# A minibinder against a Capnocytophaga SMI1/KNR4 family protein

## The starting design

The starting design is a 92-residue minibinder that lays two helices against an SMI1/KNR4 family protein from Capnocytophaga. All structures here, like every gain, loss or neutral effect, are computed rather than measured.

Target sequence: MEIDKNYIEEKMVTLPNGLGKSSNRVQNEWITSKEEKFGIVLPDEYKWFVQHYDFIVLWGEPTKTIFPIELQDEADQDIFNTYFWNLELDETNKDRLFFLESEIGSFFFEIKNGIASDEVYFCESPDDEYSLYAPTFFSFLEKEISHYYSEQA

Starting binder: MKEEIKRKKELIKEVRKQLREEGKGPPALLLRIFEELAKILKAGQELKDEEGVDFVPGLEMDKDDKITVVAFGEDDPEEVAKKVQKKVNELQ

The two are predicted to dock like this:
């Protein structure tokens, strides 16, 4: 099933307690400058989402987003900070760009030749085998919103 | 370098845990909390580098959801918190 921006917007509006409120905090130049600086191109659907909603809380954890470069070494909710901190601590490998780390496991885009995948993968721990979880970031969002928030109506 | 990253991660985890236990963290405030904590960590590190003091920075939220800097350690925590807060305000 192909899921577009309009579908995501409709789902975000249904989230309780302002969880789906739009945001314009993340600036496009923060994203493009970091993609250039770090040599990693983010998926288009993820970039759209952070620019319009910033993050979503899933499994009690906020998804990673983008902070200004001035805060790169302190903002643990920044997806690039998470990547480099995990590498520095030997907790992952260079091919896994995590955007959600939770007690049930972690979700990531696979990096190949400096390009993060459209596909979303899941592993229970950083050194475990991984599996395809969703074909795109929007499909991941639809799946998680339907499972997590629809039961709390 | 690894030790510093580990200390930052642990501090962030403890601040988030405290906010959850106090019921402070409605979704509309999460963006403010994440950004302010990052600014506080950056300002705290700059103060440590400039003055050589050892402290642990953090934050508090009052009943009006205003975020203020707190400091922990053996130094004068109120004076350190004021200096860190001044640096945070300069990042705005």
């Amino acid at each position: 099933m192909e899921i577009d921006k309009n579908y995501i917007e409709e789902k975000m509006v249904t989230l309780p307690n302002g969880l789906g409120k739009s945001s314009n905090r993340v600036q496009n130049e923060w994203i493009t400058s970091k993609e250039e600086k770090f040599g990693i191109v983010l998926p288009d659907e993820y970039k759209w989402f952070v620019q319009h909603y910033d993050f979503i809380v899933l499994w009690g954890e906020p998804t990673k987003t983008i902070f200004p470069i001035e805060l790169q070494d302190e903002a643990d909710q920044d997806i690039f900070n998470t990547y480099f901190w995990n590498l520095e601590l030997d907790e992952t490998n260079k091919d896994r760009l995590f955007f959600l780390e939770s007690e049930i496991g972690s979700f990531f885009f696979e990096i190949k030749n400096g390009i993060a995948s459209d596909e979303v993968y899941f592993c229970e721990s950083p050194d475990d085998e991984y599996s395809l979880y969703a074909p795109t970031f929007f499909s991941f969002l639809e799946k998680e919103i339907s499972h997590y928030y629809s039961e709390q109506a | 370098m690894k030790e510093e990253i580990k200390r930052k991660k642990e501090l962030i985890k403890e601040v988030r845990k405290q906010l959850r236990e106090e019921g402070k963290g409605p979704p509309a405030l999460l963006l403010r909390i994440f950004e302010e904590l990052a600014k506080i960590l950056k300002a705290g590190q700059e103060l440590k580098d400039e003055e050589g003091v050892d402290f642990v920075p953090g934050l508090e939220m009052d009943k009006d959801d205003k975020i203020t800097v707190v400091a922990f350690g053996e130094d004068d925590p109120e004076e350190v918190a004021k200096k860190v807060q001044k640096k945070v305000n300069e990042l705005q």

The binder's first helix runs along the target's Trp85, Glu88 and Leu89, with Arg16 and Arg20 at its far end pairing with target Glu61. The second helix crosses target loops bearing Phe55, Pro62, Phe67, Leu71 and Glu74. Each mutant is built on and compared with the reference, the best design so far.

## G25F

Binder Gly25 lies in the loop between the two helices and makes no lasting contact with the target. With phenylalanine here, predicted affinity increases, and the mutant becomes the reference.

Phe25 has no consistent target partner in this model either, and binder Lys9 loses its salt bridge to target Glu91, so the contacts do not explain the gain. Replacing a flexible glycine may restrain the loop.

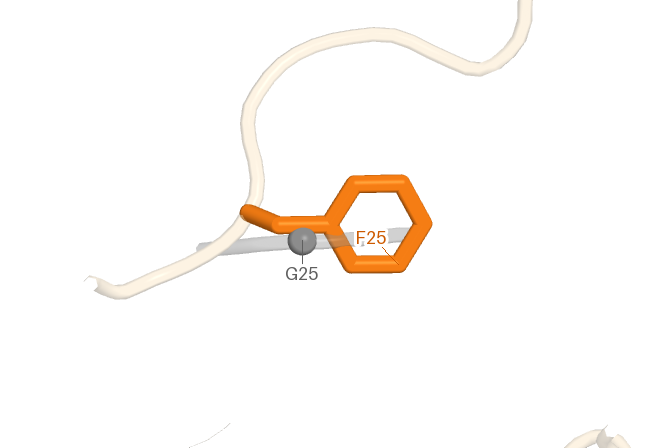
G25F, with no target residue near enough to draw; close-ups show the old side chain in gray, the new in orange and target residues in blue. These views use one predicted model apiece and draw its polar contacts as dashes; a bond that most other predictions lack is treated as absent in the text.

## I12V and A38N

In the binder's first helix, Ile12 touches target Asp76 and Trp85; in the second, Ala38 nestles against target Leu71, Glu74 and Ala75. Changing both gives a large predicted loss, and the reference stays.

The complex cannot be modelled reliably. Valine shortens one side chain while asparagine adds polar bulk to the other, and either could be responsible.

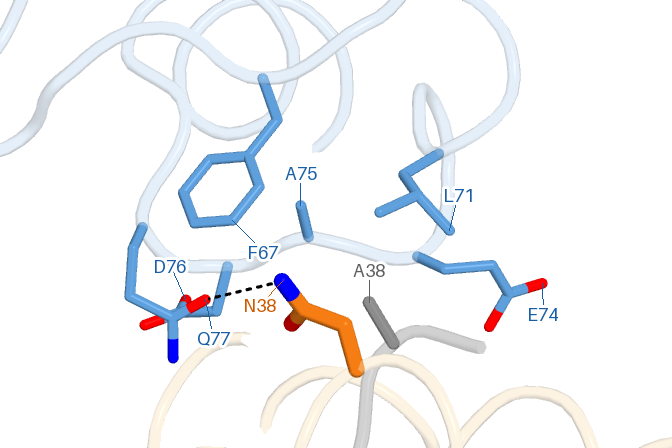
A38N among target Leu71, Glu74, Ala75 and their neighbors.

## F34Y

Binder Phe34, in the second helix, rests against target Gln77. Adding a hydroxyl is predicted to be neutral and is not carried forward.

Tyr34 keeps that contact and also meets target Pro62. The ring, common to both residues, probably does the useful work.

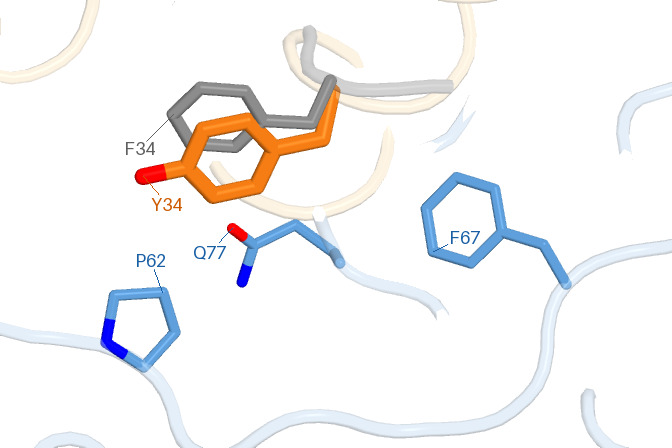
F34Y with target Pro62, Phe67 and Gln77.

## A38G

This change removes the methyl group that binder Ala38 places against target Leu71, Glu74 and Ala75. The mutant is expected to be a weaker binder and is set aside.

Its placement on the target is uncertain. Glycine probably leaves a small gap, and it also tends to destabilize helices.

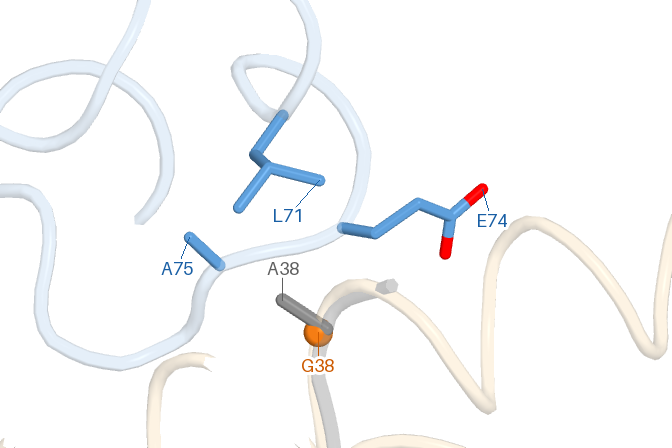
A38G beside target Leu71, Glu74 and Ala75.

## K9R

Binder Lys9, in the first helix, lies against target Trp85. Arginine leaves predicted affinity about the same, so lysine stays.

Arg9 retains the Trp85 contact, reaches target Leu89, hydrogen-bonds to Asn86 and forms a salt bridge with Glu91. Exposed polar interactions compete with water, which may be why these extras bring no clear benefit.

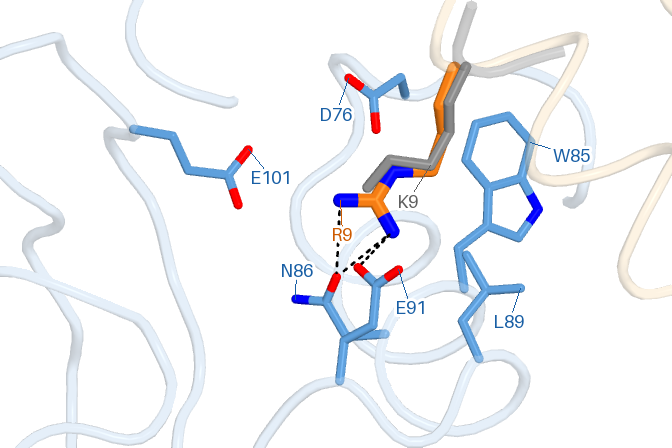
K9R with nearby target residues, including Trp85, Asn86, Leu89 and Glu91.

## I12Y

Binder Ile12, which contacts target Asp76 and Trp85, now changes alone. Tyrosine is predicted to be beneficial, and this mutant is the new reference.

Tyr12 gives up Trp85, stays against Asp76 and hydrogen-bonds to the backbone of target Glu74. Anchoring a fairly rigid side chain to the target's main chain plausibly outweighs the lost packing.

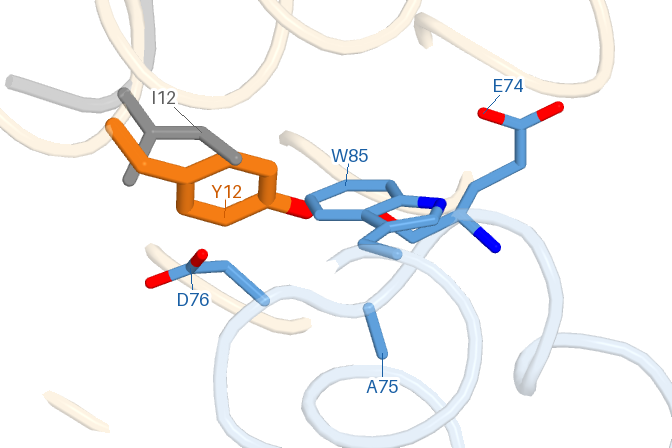
I12Y near target Glu74, Ala75, Asp76 and Trp85.

## A38P

Proline replaces binder Ala38 at its site against target Leu71, Glu74 and Ala75. Predicted affinity decreases, and alanine is retained.

Pro38 touches the same residues, but contacts shift elsewhere: binder Leu31, for example, loses target Phe67. Proline lacks the amide hydrogen that a helix needs and may distort this one. Together with the glycine result, this suggests that the position needs a good helix former.

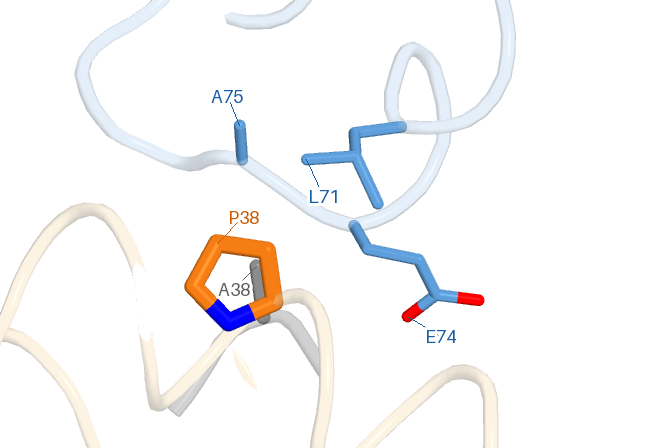
A38P against target Leu71, Glu74 and Ala75.

## P27S

Binder Pro27, at the start of the second helix, touches target Leu19 and Phe55. Serine brings no appreciable predicted change and is not adopted.

Ser27 makes no persistent target contact. Meanwhile binder Phe25 gains target Pro62 as Phe34 loses it, and Lys9 pairs with target Glu91. The proline's contacts seem dispensable, or are offset by these adjustments.

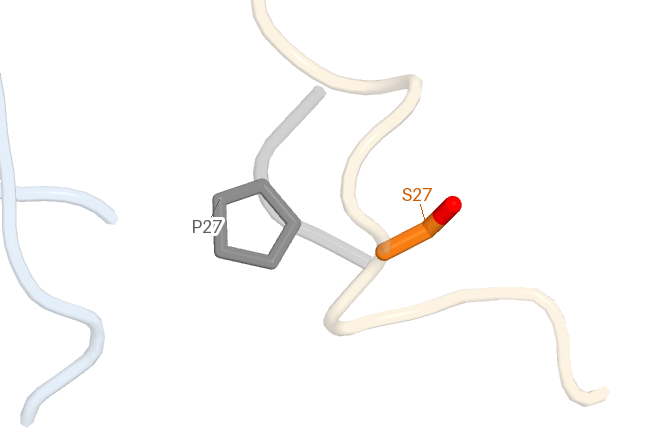
P27S, with the old binder superimposed on the new pose and no target residue close enough to show.

## P26D

Binder Pro26 sits in the loop just before the second helix, without a regular partner on the target. Aspartate produces a predicted gain and joins the reference.

Asp26 does not engage the target either, so direct contacts offer no explanation. Aspartate often stabilizes the amino end of a helix and might do so here.

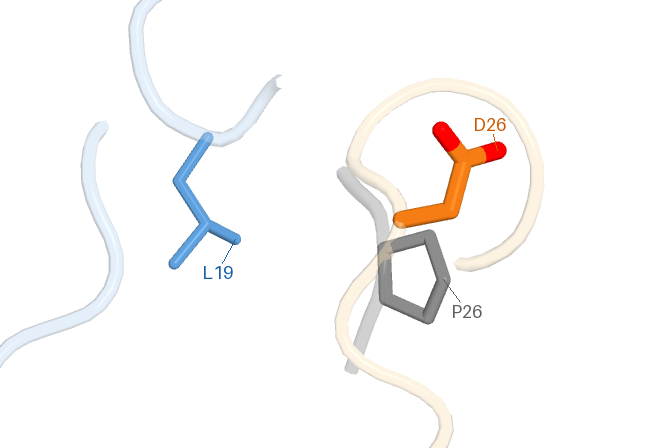
P26D with target Leu19 nearby.

## Y12F

Binder Tyr12 hydrogen-bonds to the backbone of target Glu74 and lies against Ala75 and Asp76. Removing its hydroxyl is predicted to be deleterious, so tyrosine stays.

Phe12 still touches this stretch of loop but cannot form the hydrogen bond. The comparison suggests that the polar tip, beyond the ring alone, makes tyrosine valuable.

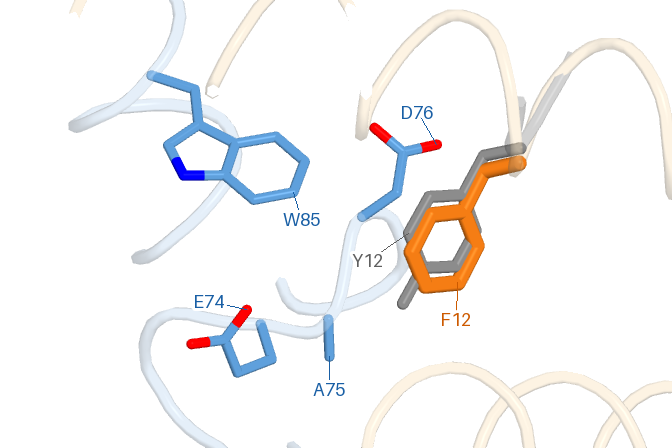
Y12F near target Glu74, Ala75, Asp76 and Trp85.

## E35Y and V56A

Binder Glu35, in the second helix, only grazes target Arg25, Phe67, Pro68 and Leu71, while binder Val56 lies in a strand with no sustained target contact. The double mutant is expected to be a stronger binder, and both changes are carried forward.

Tyr35 settles against those same residues and hydrogen-bonds to Arg25; Ala56 remains out of contact. Some polar links disappear elsewhere, including that between binder Lys2 and target Asp90. An aromatic ring should suit this largely nonpolar patch better than a carboxylate, but neither change is tested alone, so the gain belongs to the pair.

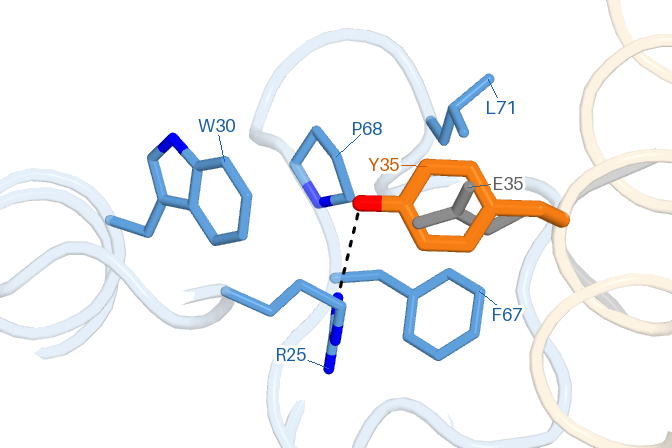
E35Y with target Arg25, Trp30, Phe67, Pro68 and Leu71.

## L37Q

Binder Leu37 belongs to the second helix but has no stable contact with the target. Glutamine gives a predicted loss and is dropped.

Gln37 also stays clear of the target, leaving the result unexplained by contacts. The leucine may support the binder's own hydrophobic packing.

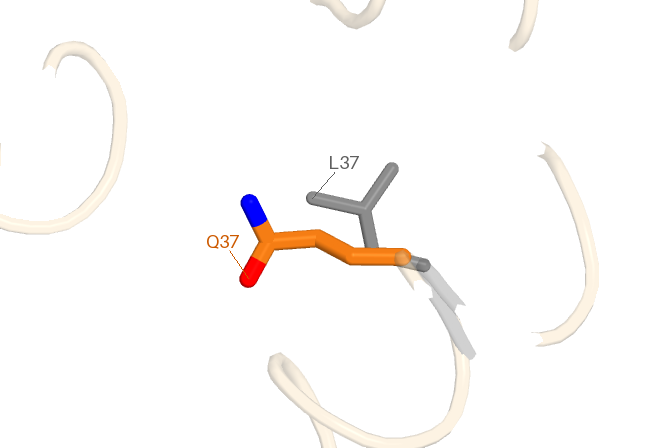
L37Q, with no target residue within drawing range.

## L41K

Binder Leu41, further along the second helix, leans on target Glu74. With lysine, predicted affinity decreases sharply, and the reference is unchanged.

Lys41 touches Glu74 but forms no salt bridge. Binder Phe34 loses target Pro62 and Phe67, and Tyr35 loses its hydrogen bond to target Arg25. A charge in this hydrophobic position probably unsettles the helix's fit, even with an acidic neighbor.

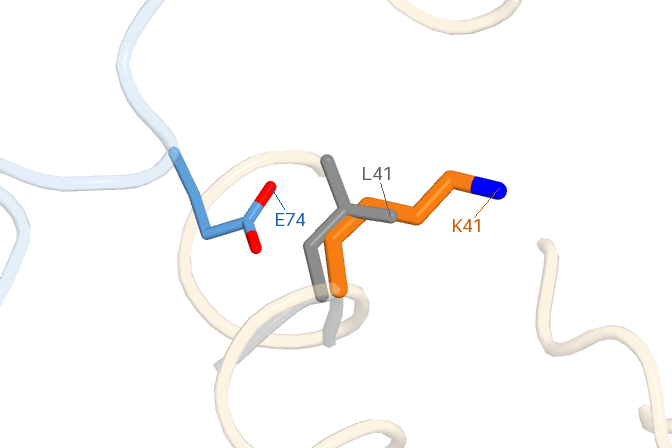
L41K next to target Glu74.

## K6E and I33V

Binder Lys6, in the first helix, contacts target Leu89; binder Ile33, in the second, has no consistent target partner. Together the changes are predicted to be neutral, and neither is kept.

Glu6 still touches Leu89, though it brings a like charge near target Glu91, and Val33 stays off the interface. Both positions may be tolerant, or opposing effects may cancel.

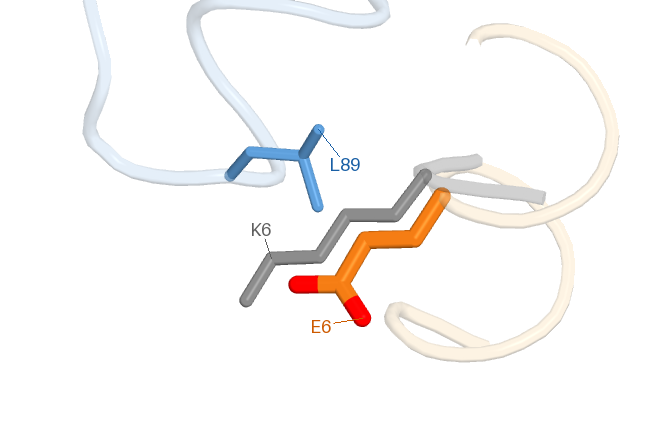
K6E beside target Leu89.

## Y12W and F34I

Binder Tyr12 bonds to the backbone of target Glu74 and touches Ala75 and Asp76, while binder Phe34 meets target Pro62, Phe67 and Gln77. This mutant is expected to be a weaker binder, so both original residues remain.

Trp12 preserves the backbone hydrogen bond and extends to target Gln77 and Trp85, whereas Ile34 loses Pro62. Tryptophan's bulk or the missing ring at position 34 could be at fault; the pair cannot separate them.

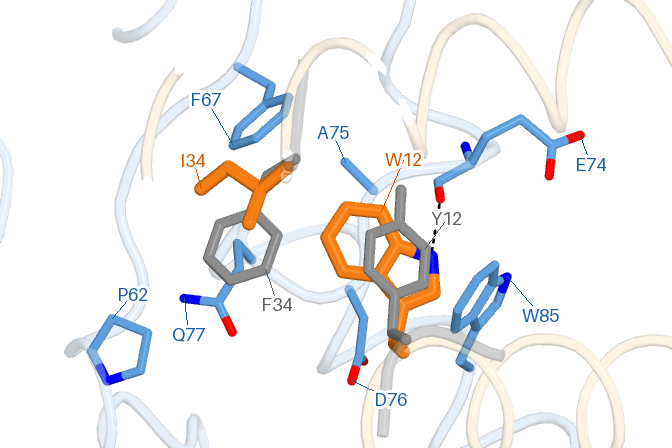
Y12W and F34I among target Pro62, Phe67, Glu74, Ala75, Asp76, Gln77 and Trp85.

## The final design and what the target wants

The best design carries I12Y, G25F, P26D, E35Y and V56A. Its interface is modelled with confidence, and its predicted gain over the start is large.

Final binder: MKEEIKRKKELYKEVRKQLREEGKFDPALLLRIFYELAKILKAGQELKDEEGVDFAPGLEMDKDDKITVVAFGEDDPEEVAKKVQKKVNELQ

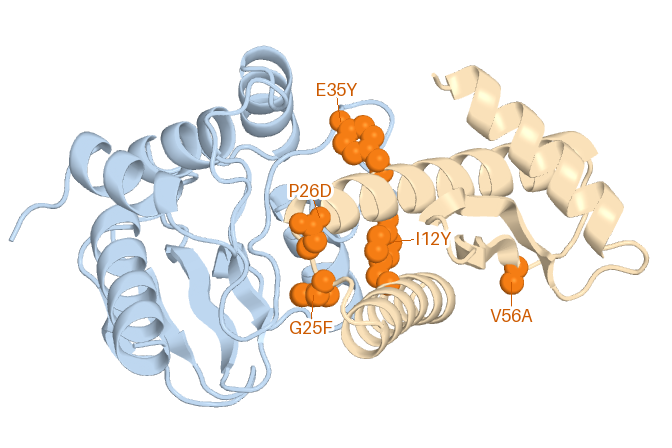
The final complex, with the target in pale blue, the binder in pale orange and side chains that differ from the start as orange spheres.

On the binder's first helix, the predictions favor tyrosine at position 12, bonding to the backbone of target Glu74. Binder Ile5, Lys8 and Lys9 cover target Trp85, and Arg16 and Arg20 pair with target Glu61, although of these only Lys9 is varied. In the connecting loop they favor Asp26 and Phe25, which in the final model lies against target Val57, Gly60 and Pro62.

On the second helix, they favor phenylalanine or tyrosine at 34, a small helix-forming alanine at 38, and leucine at 37 and 41. Tyr35 covers the patch around target Phe67, with the caveat that it is tested only alongside V56A. The changes they disfavor include removing the hydroxyl at 12, glycine or proline at 38, glutamine at 37 and especially lysine at 41.